# Nanobody variants against an Opitutaceae TIGR03067 protein

The target was a TIGR03067 domain-containing protein from Opitutaceae.

Target sequence: MAAESVNDFEGDWSVVGGRLGGASIPLPETTLSICADAYVVTSETGRDTGKLVWGDADGPLTVDLIGTTGAHAGNTIKAIARVRGDVMQLCYTVDGSARPDGFDVASGTPVVTVRYRRVRANA

Starting nanobody, numbered sequentially along the chain: QVQLQESGGGLVQAGGSLRLSCTYSGQIGFIRILGWFRQAPGKERETVATIVESDGIAQYADAVKGRFTISRDNAKDTVYLEMNSLKPEDTAVYYCASGDITETGFVSPNWGQGTQVTVSS

All structures and binding effects were computed from models of the complex, not measured.

## 1. V52Q and P109G

V52 in CDR2 had no stable contact, while P109 in CDR3 rested on target V94. Predicted affinity rose sharply, and this variant became the working design.

The nanobody shifted, bringing Q52 against target P26 and framework residues against target G22, G108 and P110. G109 formed a backbone-to-backbone hydrogen bond with target V94, probably helped by removal of proline's restrictive ring.

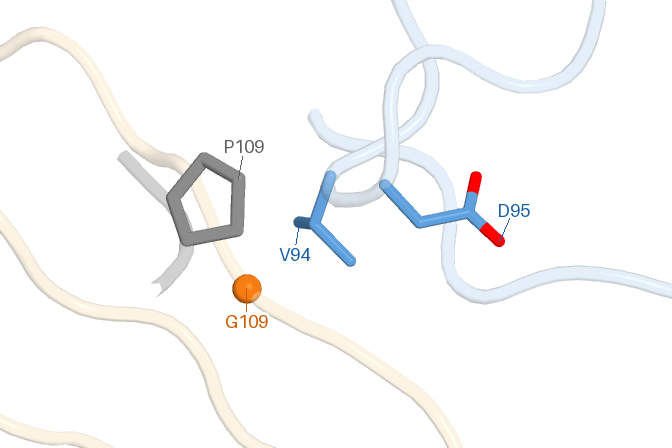
P109G beside target V94 and D95, with the old side chain gray, the new residue orange and target residues blue. Here and below, any dashes link polar atoms that lie close in one sampled model; some don't hold up in repeat predictions, and the text doesn't count them.

## 2. E103I, G105K, V107D and G109A

In CDR3, E103, V107 and G109 made backbone hydrogen bonds to target S43, Y92 and V94, respectively, while G105 grazed target L27. The predicted loss was large, and no reliable pose emerged. Charges at 105 and 107 may have suited the largely nonpolar surface poorly.

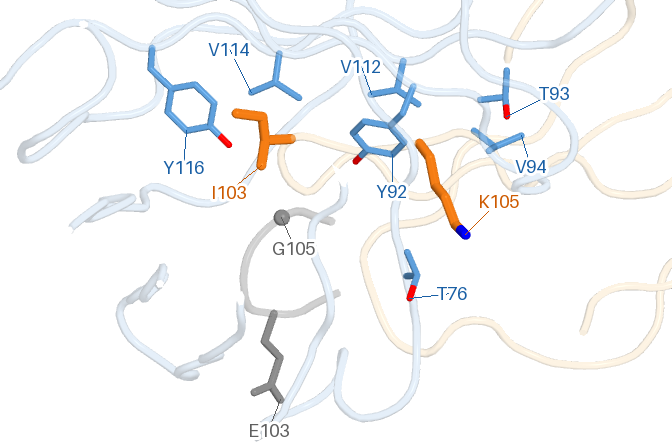
E103I and G105K on the earlier pose, with target Y92, V94 and V114.

## 3. A97L, I101L, T102L and F106N

These CDR3 mutations replaced A97 on target P110, I101 on target I25–L27, the marginal T102, and F106, which lay among target Y39, V41, L65, H72 and I77. Predicted affinity fell steeply, leaving placement uncertain. Small, polar asparagine was probably a poor filler for that hydrophobic pocket.

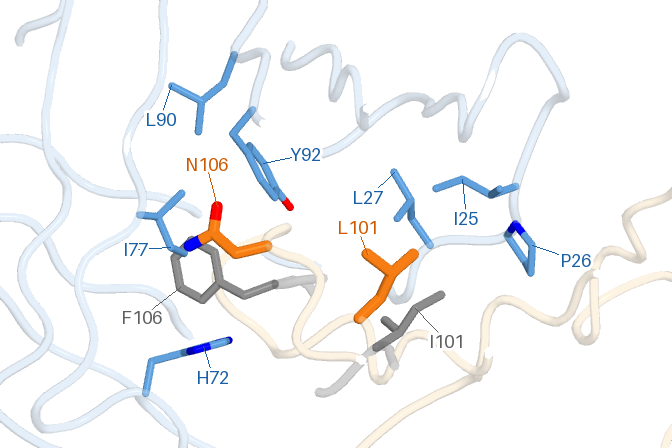
F106N and I101L with target I25, L27, H72 and I77.

## 4. I101S and T104I

I101 covered target I25–L27, and T104 packed against target V41 and hydrogen-bonded to target D48. By the model, the variant was far less likely to bind and had no dependable pose. Serine offers little hydrophobic surface and isoleucine lacks a hydroxyl, so both contacts may have suffered.

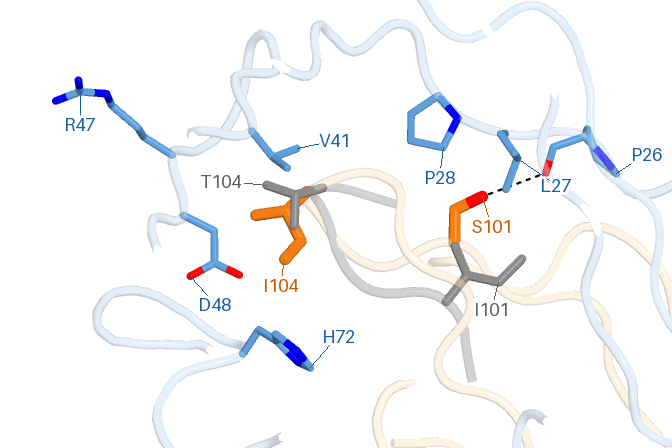
T104I and I101S with target L27, V41 and D48.

## 5. I33V, Q59N, S98A and S108D

I33 in CDR1 touched target L20, I25 and P26, Q59 in CDR2 bonded to the target S24 backbone, and both CDR3 serines brushed target V94. The mutations were expected to reduce affinity greatly. No credible pose was found, although the shorter V33 and N59 might have fallen short of their partners.

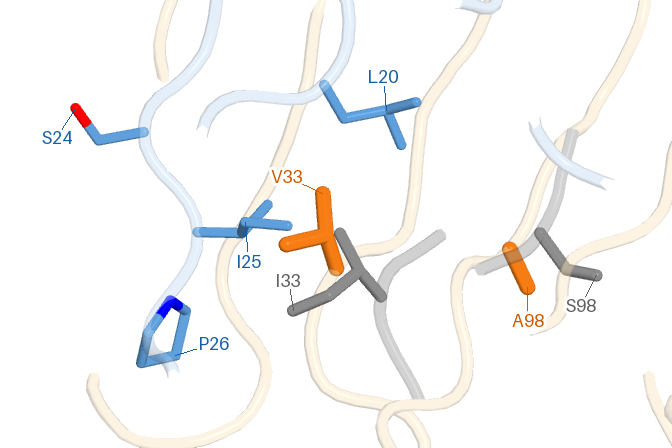
I33V and S98A with target L20, I25 and P26.

## 6. I33F, S98H, I101V and G105Y

Both isoleucines lay on target I25 and P26, whereas S98 and G105 made only glancing contacts. A large predicted loss followed, without a trustworthy pose. Tyrosine may have crowded the space near target L27 and T30.

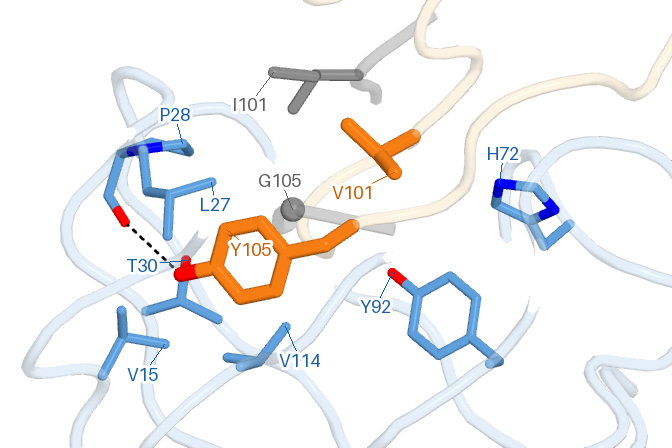
G105Y and I101V with target L27, P28 and T30.

## 7. I33V, T102K, F106W and S108R

I33 touched target L20, I25 and P26, F106 filled the pocket, and T102 and S108 were peripheral. Predicted affinity dropped markedly.

W106 stayed in the pocket and bonded to target D48, K102 met target A71, and R108 made only light contacts. V33 retained only target I25, and contacts with target G108–P110 disappeared, which plausibly outweighed the additions.

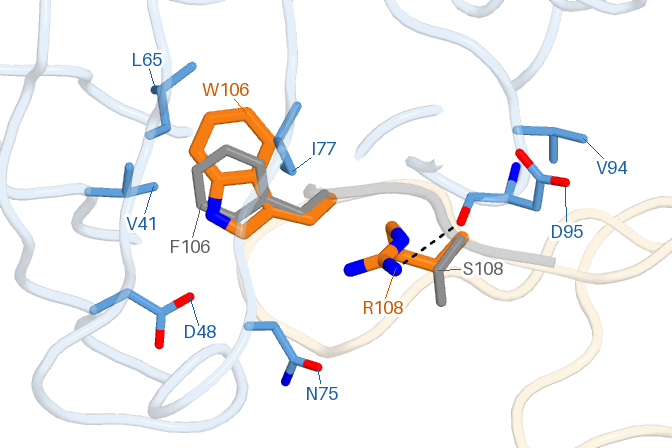
F106W and S108R with target D48, L65, I77 and V94.

## 8. T104S, F106L, V107I and G109D

These CDR3 residues had engaged target D48, the pocket, Y92 and V94, respectively. The variant was far less likely to bind, by the model.

In a shifted pose, S104 still bonded to target D48 but lost its packing, and L106 no longer reached target Y39, V41 or L65. The backbone bonds at 107 and 109 also vanished, suggesting a poorly seated loop.

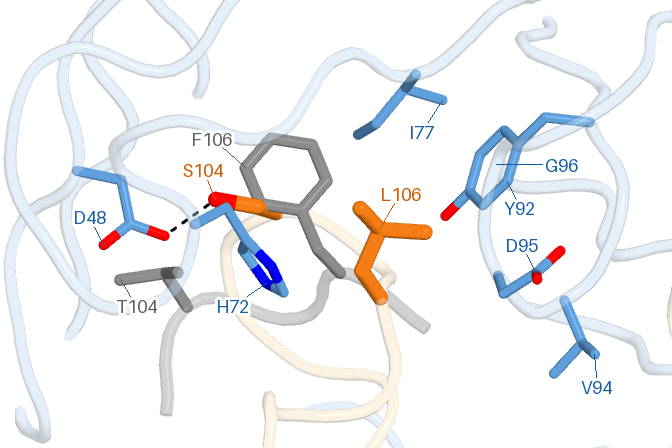
F106L and T104S with target D48, H72 and I77.

## 9. F30Y, T102S, E103R and G105S

F30 in CDR1 had no lasting contact, T102 and G105 skimmed target P28, and E103 bonded through its backbone to target S43. The result was a predicted gain, and all four mutations entered the working design.

Y30 packed against target P28, and R103 added a hydrogen bond to target T45. S105 bonded to target T30 and the P28 backbone, apparently small enough to fit while supplying a hydroxyl. S102 remained marginal, and individual contributions were unresolved.

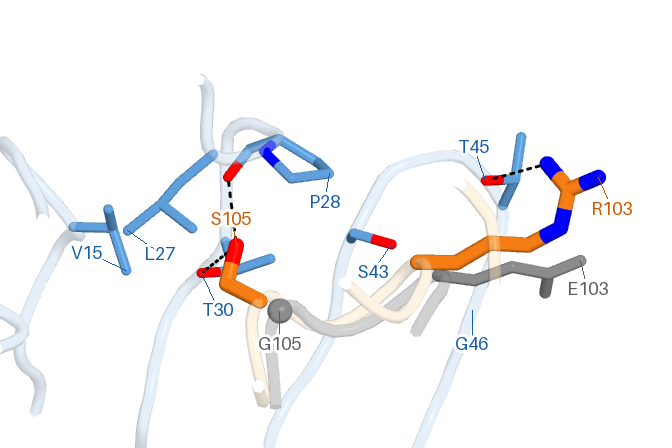
E103R and G105S with target P28, T30, S43 and T45.

## 10. Y30I, Q59S, R103S and V107M

Y30 lay on target P28, Q59 bonded to target S24, R103 to target S43 and T45, and V107 packed against target V112. Predicted affinity fell heavily, and the pose was unresolved. The shorter side chains may have given up contacts, and methionine may have fitted worse than compact valine.

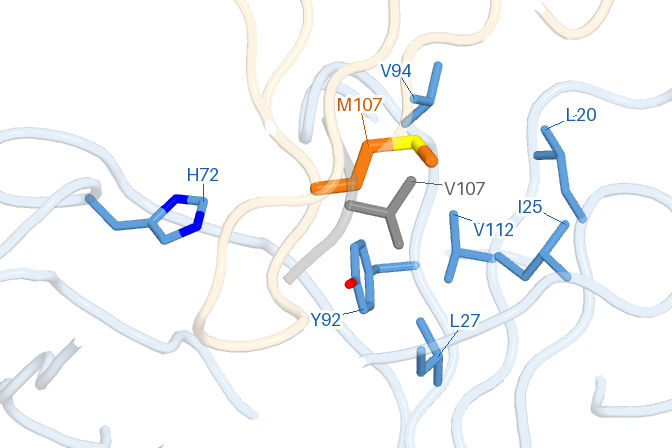
V107M with target Y92, V94 and V112.

## 11. T50S, S98D, F106M and V107I

T50 in CDR2 touched target A23, S98 grazed target V94, F106 occupied the pocket, and V107 bonded to target Y92. The model indicated a large loss of affinity.

The nanobody bound differently, with M106 on target I77 and Y92, I107 on target V94, and S50 and D98 largely disengaged. Flexible methionine probably anchored CDR3 less well than the flat ring.

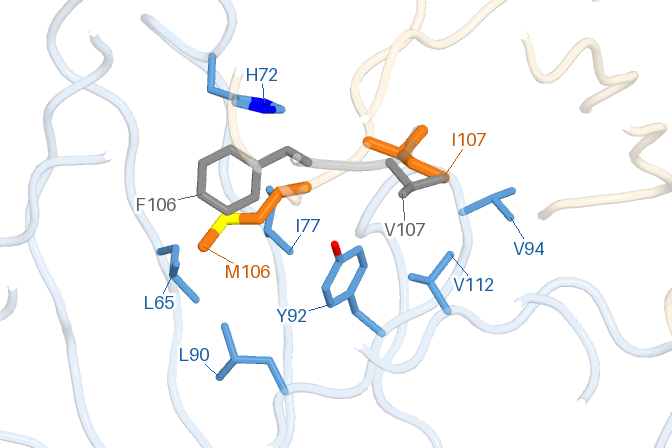
F106M and V107I with target I77, Y92 and V94.

## 12. T50I, T104G, S105M and G109I

T50 rested on target A23, while T104, S105 and G109 bonded to target D48, T30 and V94, respectively. The changes were expected to reduce affinity substantially.

The pose shifted and M105 entered the pocket, while the other new residues made scant contact. R103 gained a salt bridge with target D48 but lost target S43 and T45, suggesting that CDR3 had slipped out of register.

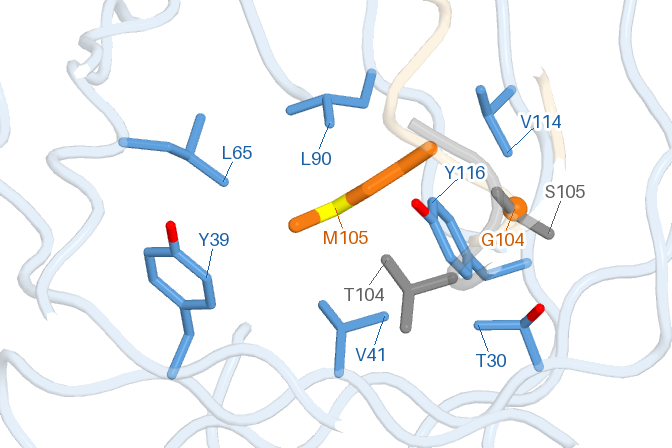
S105M and T104G with target T30, Y39, V41 and L65.

## 13. Q52W and G109Y

Q52 lightly touched target P26, and G109 paired with the target V94 backbone. Binding became much less likely in the model, which gave no firm placement. Every replacement of G109 accompanied a predicted loss, hinting at a need for glycine's flexibility, although none was tested alone.

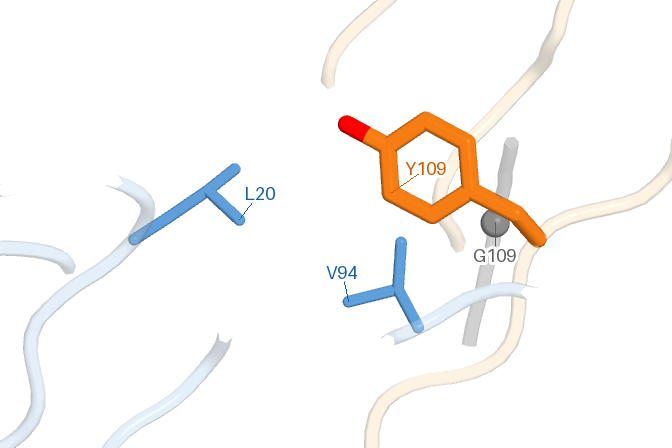
G109Y with target L20 and V94.

## 14. I101G and T104M

I101 packed along target I25–L27, and T104 bonded to target D48. Predicted affinity declined sharply.

In a different pose, G101 only brushed target L27 and P28, and M104 moved to target I25. Losing both a hydrophobic contact and a hydroxyl probably unseated the loop.

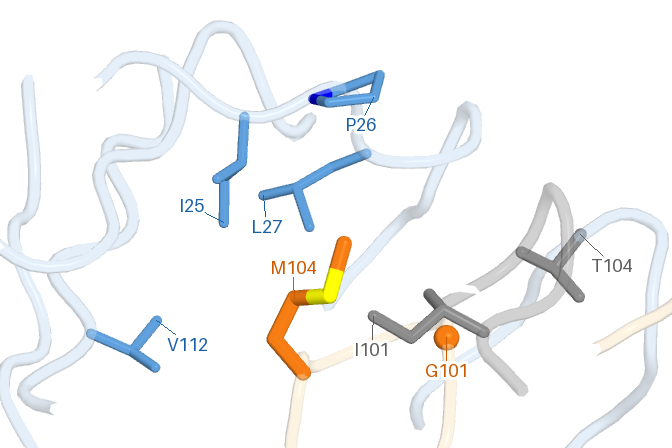
T104M and I101G with target I25, P26 and L27, the old binder superposed on the new pose.

## 15. Q52Y and R103W

Q52 lay loosely by target P26, and R103 bonded to target S43 and T45. The predicted loss was severe.

The nanobody reoriented, with Y52 on target I25 and P26 and W103 in the pocket previously held by F106. A second aromatic residue may have competed for that site, favoring a poorer overall fit.

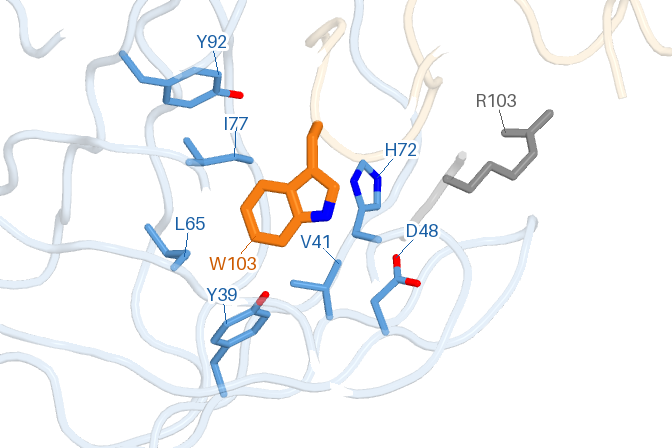
R103W with target Y39, V41, L65 and I77, the old binder superposed on the new pose.

## 16. G29F, Q52N, G99I and S108F

G29 in CDR1 had no stable contact, while Q52, G99 and S108 grazed target P26, L20 and V94, respectively. Predicted affinity rose, and the variant became the working design.

I99 packed against target L20 and F108 against target H72, whereas F29 and N52 stayed marginal. Framework T47 traded target G22 for hydrogen bonds with the target G108 backbone, and CDR2 lost target A23 and S24. Added nonpolar packing around the intact core probably helped.

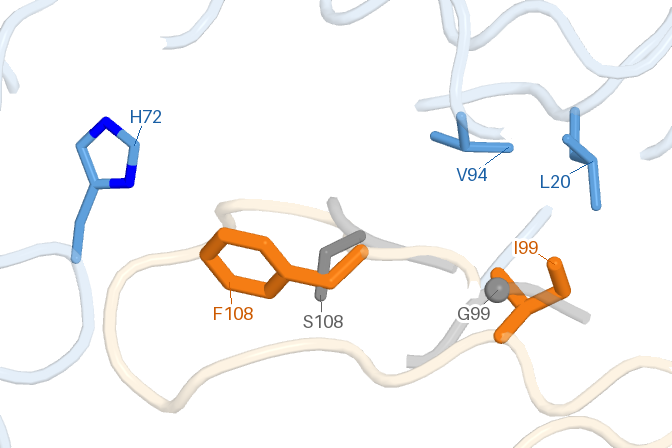
S108F and G99I with target L20, H72 and V94.

## Final design and target preferences

Variant 16 was the best overall, with a confidently modelled interface and far higher predicted affinity than the start. It accumulated variants 1, 9 and 16, with N52 superseding Q52.

Final sequence: QVQLQESGGGLVQAGGSLRLSCTYSGQIFYIRILGWFRQAPGKERETVATINESDGIAQYADAVKGRFTISRDNAKDTVYLEMNSLKPEDTAVYYCASIDISRTSFVFGNWGQGTQVTVSS

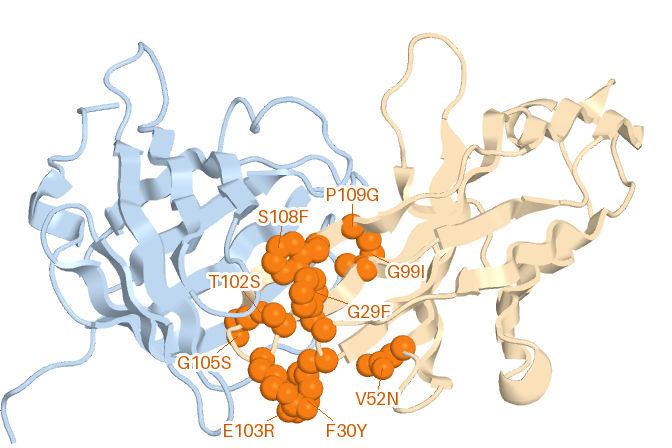
The final complex, with the target pale blue, the nanobody pale orange and mutated side chains as orange spheres.

Mutations were always combined, so preferences at single positions remain inferences. The predictions favor a CDR3 anchored by F106 in the pocket formed by target Y39, V41, L65, H72 and I77. Beside it, they favor small hydroxyl residues, T104 for target D48 and S105 for target T30, with R103 reaching target T45 and compact V107 against target Y92 and V112.

Around this core, the models favor branched hydrophobic residues at 33, 99 and 101 over target L20 and I25–L27, and aromatic rings at 30 and 108. They also favor glycine at 109, although W111 supplied the hydrogen bond to target V94 in the final model. They disfavor replacing I101, T104 or F106, placing bulk at 105 or 109, and adding side chains that compete for the pocket.